# Side-chain replacements in a minibinder against a Bacillaceae DUF3243 protein

Target, a DUF3243 domain-containing protein: MKMAFEKDSAIHDEKIESKMDQMSKEEMDSILDNFEHFKSYLHDKVSKGEKLGLSEDILAKAAKTAAEYLANNAEPKNREEYLLKELWKSGNDEQRTHLSHILVKLAKNEA

Starting binder, 77 residues: SRERRRRRLERLRSRLRIQYLIIRILSQAPIIAAITSGGMSDKDKKEIIKDAEDSQKEAEKNHEKAEKIIDKLLKKL

This is the structural model for those sequences.
Amino acid sequence: MKMAFEKDSAIHDEKIESKMDQMSKEEMDSILDNFEHFKSYLHDKVSKGEKLGLSEDILAKAAKTAAEYLANNAEPKNREEYLLKELWKSGNDEQRTHLSHILVKLAKNEA
Amino acid sequence: SRERRRRRLERLRSRLRIQYLIIRILSQAPIIAAITSGGMSDKDKKEIIKDAEDSQKEAEKNHEKAEKIIDKLLKKL
């Protein structure tokens, strides 16, 4: 009886862990689609709007404008946002321009 | 193991937060390009801005859903 109870408990624990692993994997795949959808959206605008000039320079200018706005007008909601805000505030204009180009590269390299 | 799954979920959450931050920052690029363009009609500019706003709203909703899912999974550990 004790051995049967421990075996049943171990079986229940393995099934729970398997369900959590399976659920996390499926949810991870769904979650990653958000960034892929954004990259596809951005690529579509670049491809159809060659006159728009969505070059790395225009993306970096957009990043700089948006980051400046967020640094001045938004309270960070997590440590990632807090870190970026502090990095941004610490820099001068030239350093902020470089950081903006880094942010663009992150988006291009995040697959 | 439970600890390995916790670390994977926390890394995923951090990665998604960084990705969403990039989305929030770069989603302005089509709008900025449209505003600074000299060869685009007002109709095309409005469409680009509307599409960007719709993309931002969808990304926000999906990110909030992702945060809730990860929080739920972390509580079950």

The site was mostly helical, with a nonpolar surface including target Ile31, Phe35, Phe38, Ala63 and Ala107, and charged residues including target Glu27, Lys45, Glu80 and Glu81. The binder met it with two helices joined by a loop.

All structures and outcomes here were computed from models of the complex, not measured. Each trial made replacements in the best binder so far, the incumbent.

## 1. Binder Leu16, Gln28 and Ser55

This trial put methionine in place of Leu16, valine in place of Gln28 and glutamine in place of Ser55. Leu16 had rested on target Ile31 and Ser55 on target Tyr41, while Gln28 had grazed target Ala62 and Ala66.

Predicted affinity fell. Met16 reached target Met28, Ile31 and Leu32, and Val28 met target Ala66, but Gln55 only brushed target His37 and Tyr41. Glutamine may have been too long there, though no replacement was isolated.

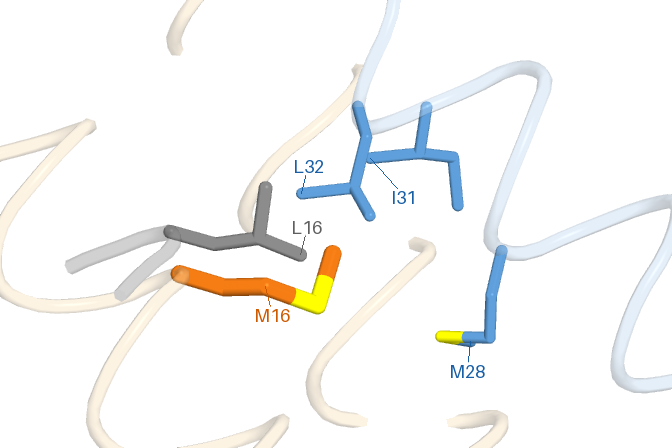
Methionine (orange) in place of Leu16 (gray), with target Met28, Ile31 and Leu32 in blue. The close-ups each come from a single predicted structure, whose polar contacts are dashed; some don't hold up in repeat predictions, and the text doesn't count them.

## 2. Binder Ser14, Arg17 and Leu73

Lysine went in place of Ser14, leucine in place of Arg17 and tyrosine in place of Leu73. Ser14 had hydrogen-bonded to target Glu80, Arg17 had formed a salt bridge with it, and Leu73 had touched target Ser24.

The variant came out far behind in the prediction and could not be placed reliably on the target. Removing both polar partners of Glu80 was a plausible but unproven cause.

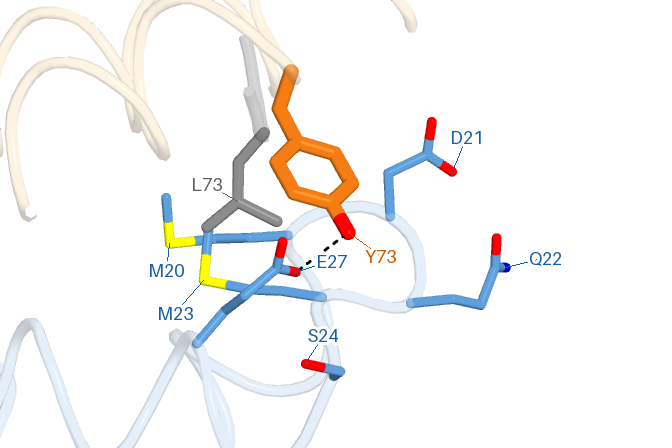
Tyrosine in place of Leu73, with target Met20, Ser24 and Glu27.

## 3. Binder Ile23

Alanine was tried in place of Ile23, a first-helix residue lying against target Phe35 and Phe38.

This was predicted to weaken binding. Ala23 still touched Phe38, but the binder shifted, separating Ile22 from target Phe35 and Leu26 from target Phe38. With these neighbours, isoleucine's bulk apparently helped seat the helix.

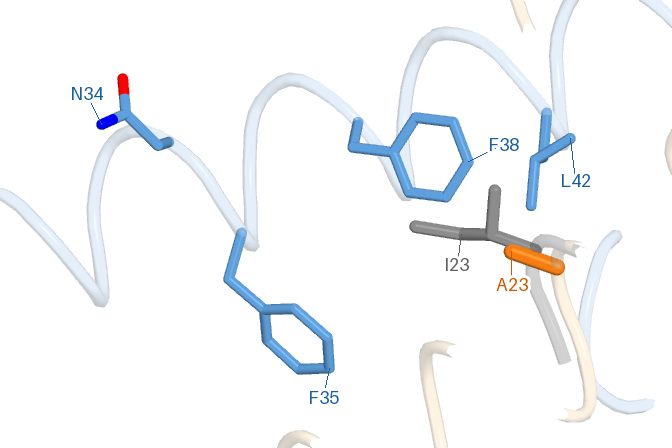
Alanine in place of Ile23, with target Phe35, Phe38 and Leu42.

## 4. Binder Gln19

Tryptophan went in place of Gln19, which had leaned on target Phe35 from the first helix.

The result was a poorer predicted binder. Trp19 reached target Lys39, Leu106 and Glu110, but the binder moved, and Ile22 and Leu26 left the target phenylalanines. The large ring probably found room at its neighbours' expense.

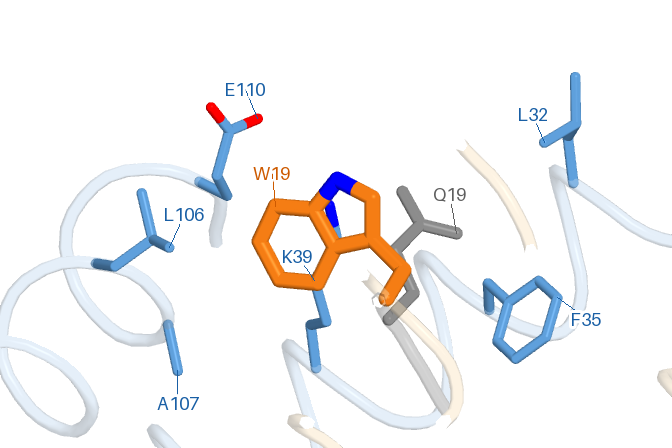
Tryptophan in place of Gln19, with target Phe35, Lys39, Leu106 and Glu110.

## 5. Binder Gln19

Proline was tried in place of the same Gln19, beside target Phe35.

Predicted affinity fell sharply, and no dependable binding arrangement emerged. Proline lacks the backbone hydrogen needed for helical hydrogen bonding, so it may have distorted the first helix.

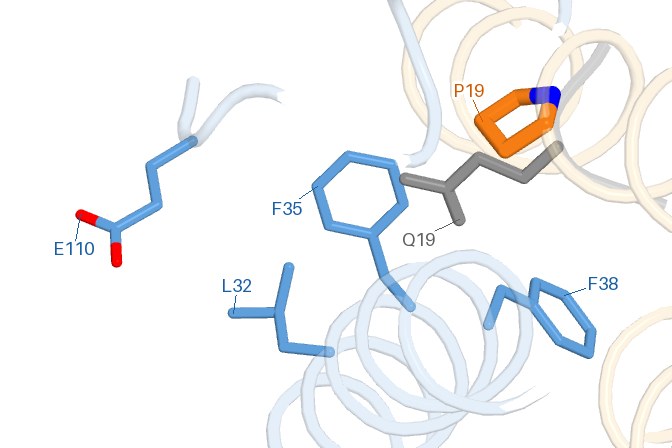
Proline in place of Gln19, with target Leu32, Phe35 and Phe38.

## 6. Binder Leu16 and Thr36

The first helix received isoleucine in place of Leu16, which had touched target Ile31, and asparagine in place of Thr36, which had no consistent target partner.

The pair was expected to enhance affinity and was carried forward. Ile16 still met Ile31 and Asn36 remained unengaged, so the contacts did not explain the gain.

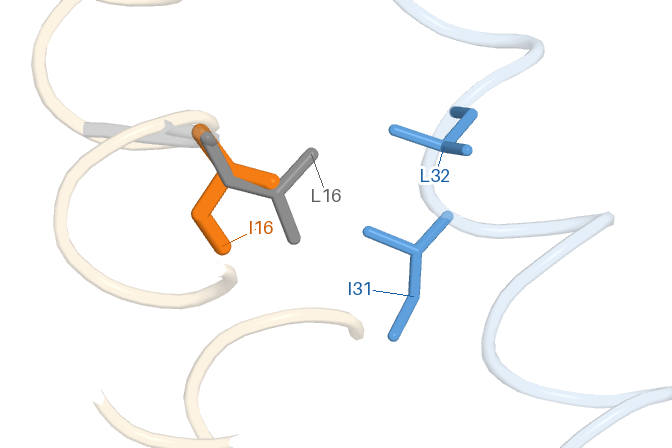
Isoleucine in place of Leu16, with target Ile31 and Leu32.

## 7. Binder Ile16, Gln19 and Ala29

This trial put leucine in place of Ile16, alanine in place of Gln19 and glycine in place of Ala29. The old residues had contacted target Ile31, Phe35 and Leu59, respectively.

The combination was predicted to weaken binding greatly. Leu16 and Ala19 both touched target Phe35, but Gly29 only skimmed target Ala62, and the binder shifted, pulling Ile22 and Ile23 off Phe35. Glycine may have loosened both helix and packing, although its effect was not isolated.

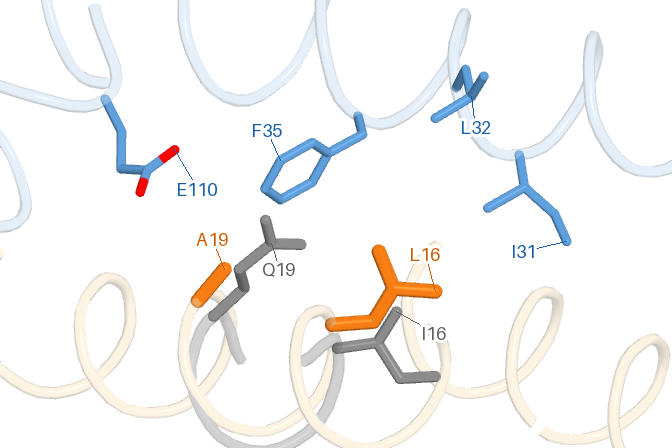
Alanine in place of Gln19 and leucine in place of Ile16, with target Ile31 and Phe35.

## 8. Binder Leu73

Asparagine went in place of Leu73, which had rested on target Ser24 near the end of the second helix.

Predicted affinity rose, and this design became the incumbent. Asn73 lay against target Met23, while binder Lys72 gained a salt bridge to target Glu27 and binder Arg5 reached target Asp21. A small amide probably suited this largely polar stretch better than leucine.

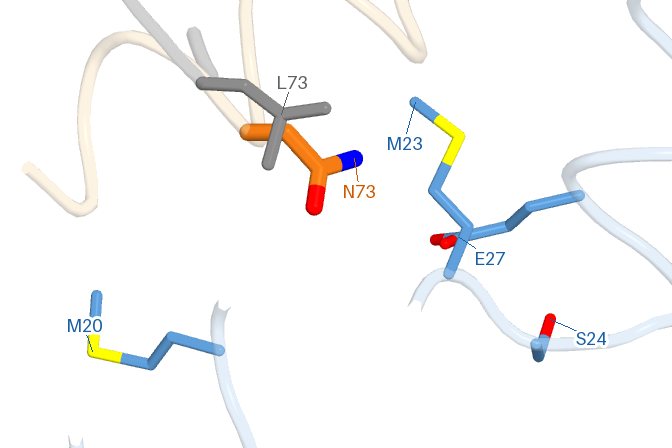
Asparagine in place of Leu73, with target Met23, Ser24 and Glu27.

## 9. Binder Leu26

Valine was tried in place of Leu26, a first-helix residue set among target Phe38, Ala63 and Val104.

It came out ahead in the prediction and was kept. Val26 retained Phe38 and exchanged the other partners for target Leu42, Leu103 and Ala107. The shorter, branched side chain seemingly fitted this nonpolar patch more comfortably.

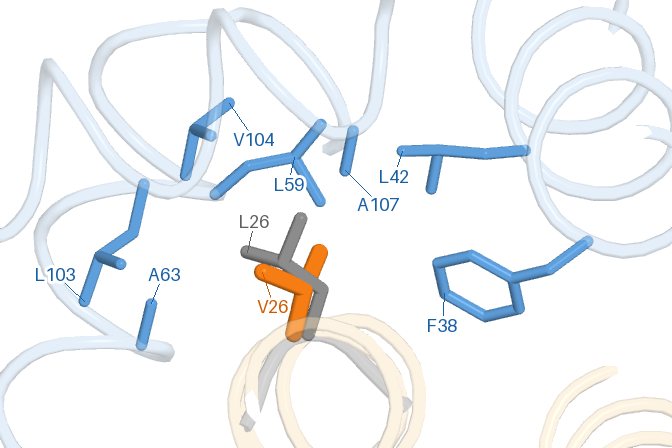
Valine in place of Leu26, with target Phe38, Leu42, Leu103 and Ala107.

## 10. Binder His63

The second helix received tyrosine in place of His63, which had only grazed target Asn34.

This was expected to reduce affinity substantially. Tyr63 brushed target Asn34 and Asn78, and binder Asn73 gained a hydrogen bond to target Glu27. These contacts did not account for the loss.

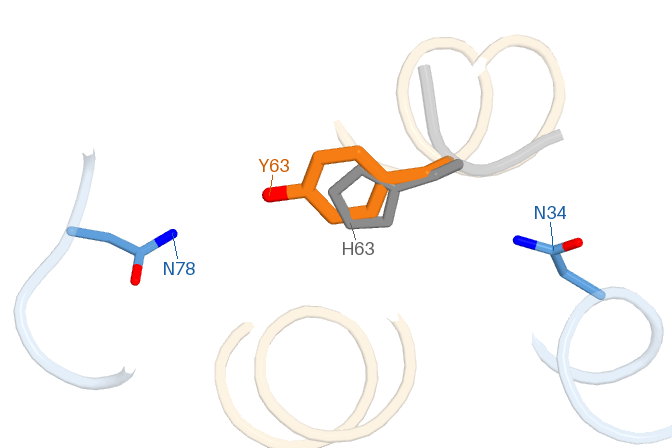
Tyrosine in place of His63, with target Asn34 and Asn78.

## 11. Binder Arg8

Glutamate went in place of Arg8, which sat early in the first helix without a lasting target contact.

Predicted affinity was essentially unchanged, and the incumbent stayed. Glu8 found no steady partner either, probably explaining why reversing the charge mattered little.

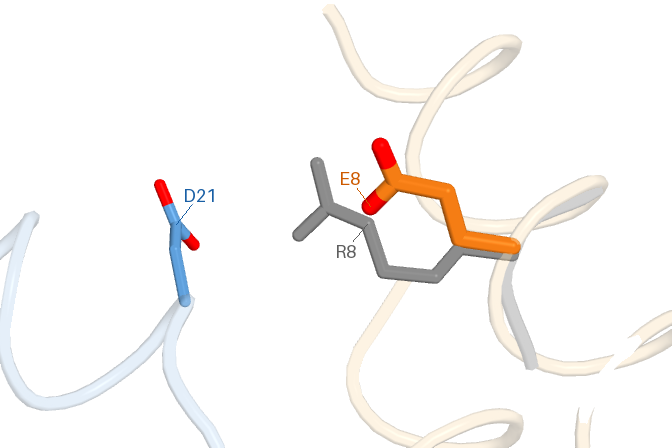
Glutamate in place of Arg8, with target Asp21.

## 12. Binder Ile25

Leucine was tried in place of Ile25, which had nestled against target Ala63, Ala67 and Leu103 from the first helix.

The variant was a much poorer predicted binder. Leu25 touched target Ala63, Ala66 and Ala67 but not Leu103, and binder Ala29 lost target Ala62. Because these side chains are isomers, the position of the branch was the likely issue.

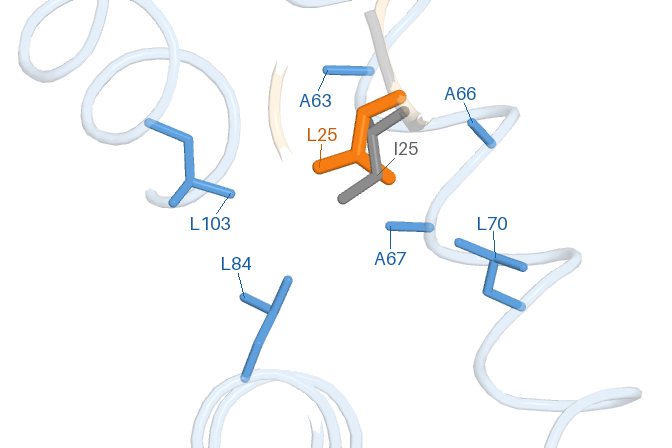
Leucine in place of Ile25, with target Ala63, Ala66, Ala67 and Leu103.

## 13. Binder Arg5, Leu9 and Asp51

This trial put methionine in place of Arg5, tyrosine in place of Leu9 and asparagine in place of Asp51. Arg5 and Asp51 had formed salt bridges with target Asp21 and Lys45, respectively, and Leu9 had skimmed target Met23.

Predicted affinity fell steeply. Tyr9 hydrogen-bonded to target Ser24 and Asn51 still touched Lys45, but both bridges disappeared and the binder moved. The lost charge pairs probably mattered, though neither was tested alone.

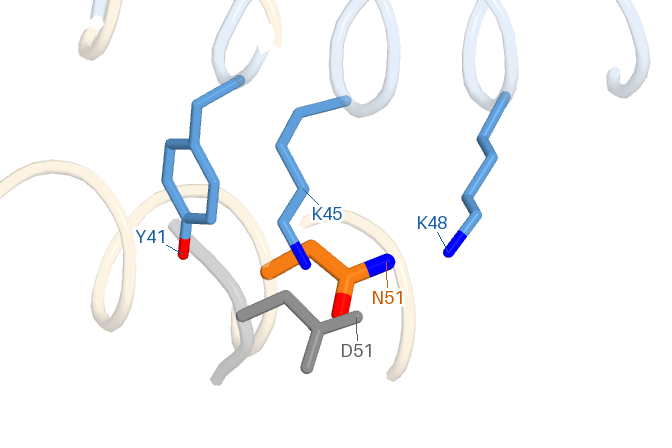
Asparagine in place of Asp51, with target Tyr41, Lys45 and Lys48.

## 14. Binder Arg24 and Ser27

The first helix received alanine in place of Arg24, the salt-bridge partner of target Glu81, and threonine in place of Ser27, which had touched target Phe38.

The pair came out far behind in the prediction. Thr27 hydrogen-bonded to target Tyr41, but Ala24 had no stable partner, and the binder shifted, drawing Ile22 off target Phe35 and Ala107. Either the missing charge or threonine's extra bulk could have been responsible.

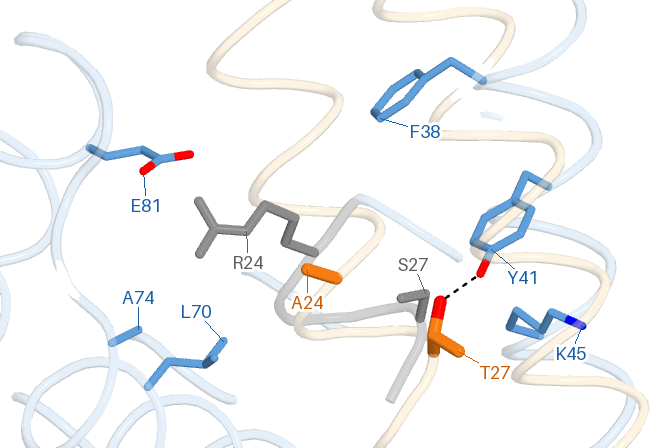
Threonine in place of Ser27 and alanine in place of Arg24, with target Phe38, Tyr41 and Glu81.

## 15. Binder Ile22, Pro30 and Ser55

Valine went in place of Ile22, leucine in place of Pro30 and alanine in place of Ser55. Ile22 had contacted target Phe35, Leu106 and Ala107; Pro30 had grazed target Tyr41, Leu54 and Leu59; Ser55 had rested on target Tyr41.

Together they were predicted to strengthen binding, and all were kept. Val22 gave up Phe35, Leu30 settled against target Lys45 and Leu59, and Ala55 retained Tyr41. Binder Gln19 gained a hydrogen bond to the target backbone at Phe35, although other contacts with the phenylalanines lapsed. Leucine and alanine both favor helices and may have improved the fit, but individual contributions were unresolved.

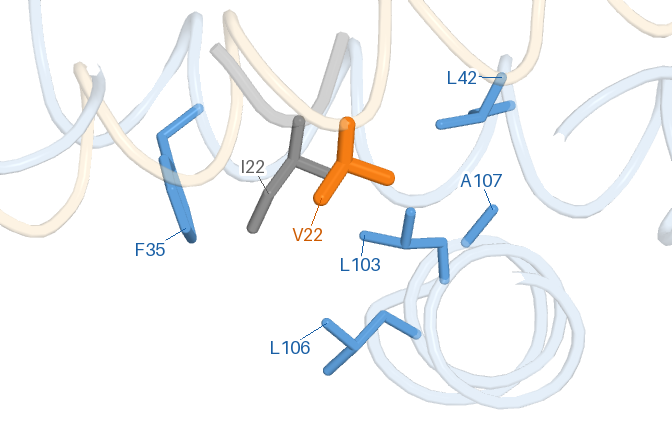
Valine in place of Ile22, with target Phe35, Leu106 and Ala107.

## 16. Binder Ile23

Alanine was again tried in place of Ile23, which now lay against target Phe38.

This gave a better predicted binder and a new incumbent. Ala23 held Phe38, binder Gln19 also reached that ring, and binder Ile16 regained target Ile31. The same replacement had lost in trial 3, but Ile23 had since parted from target Phe35, so its bulk may have become dispensable.

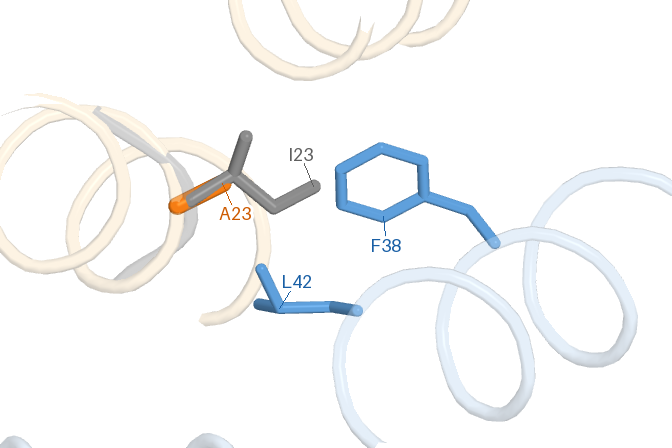
Alanine in place of Ile23, with target Phe38 and Leu42.

## 17. Binder Glu58

The second helix received aspartate in place of Glu58, which had hydrogen-bonded to target His37 and touched target Phe38.

The prediction came out about level, and the incumbent stayed. Asp58 kept Phe38 but lost the hydrogen bond. New contacts elsewhere, including binder Tyr20 against Phe38, may have compensated.

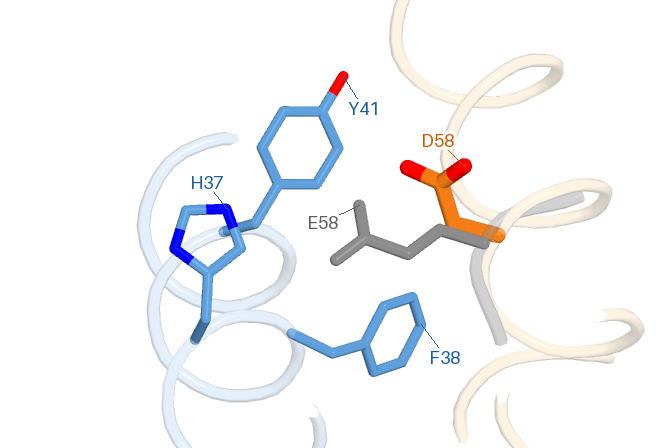
Aspartate in place of Glu58, with target His37, Phe38 and Tyr41.

## What the target wanted from a binder

The best design came from trial 16 and was a far better predicted binder than the start, with a confidently modelled interface. Its replacements were Ile16, Val22, Ala23, Val26, Leu30, Asn36, Ala55 and Asn73.

Final binder: SRERRRRRLERLRSRIRIQYLVARIVSQALIIAAINSGGMSDKDKKEIIKDAEDAQKEAEKNHEKAEKIIDKNLKKL

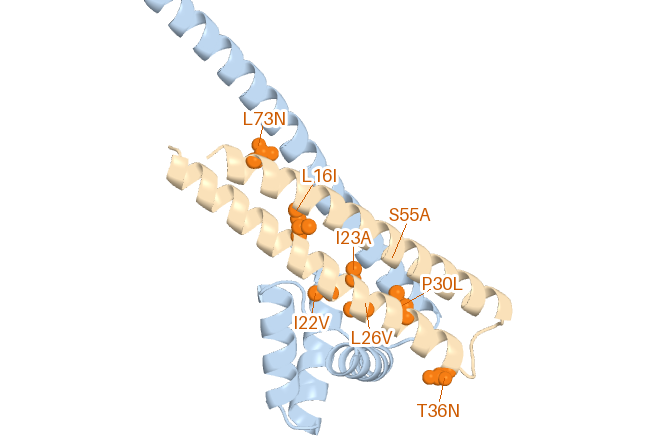
The final complex, with the target pale blue, the binder pale orange and side chains differing from the start as orange spheres.

The predictions favored a closely shaped nonpolar face on the binder's first helix: Ile25 against target Ala63 and Leu103, compact Val26 by target Ala107 and, as part of a joint change, Val22 and Leu30. Gln19 was preferred beside target Phe35, and small Ala23 only after its surroundings had changed. On the second helix, the favored designs had a small residue at 55 and polar Asn73. They also kept binder Arg5, Arg17, Arg24 and Asp51 opposite target Asp21, Glu80, Glu81 and Lys45, respectively, though these charges were only ever removed alongside other replacements.

The predictions disfavored proline or tryptophan at binder position 19, leucine at 25 and tyrosine at 63. Every variant that shifted the binder on the target came out behind, even when it made new contacts.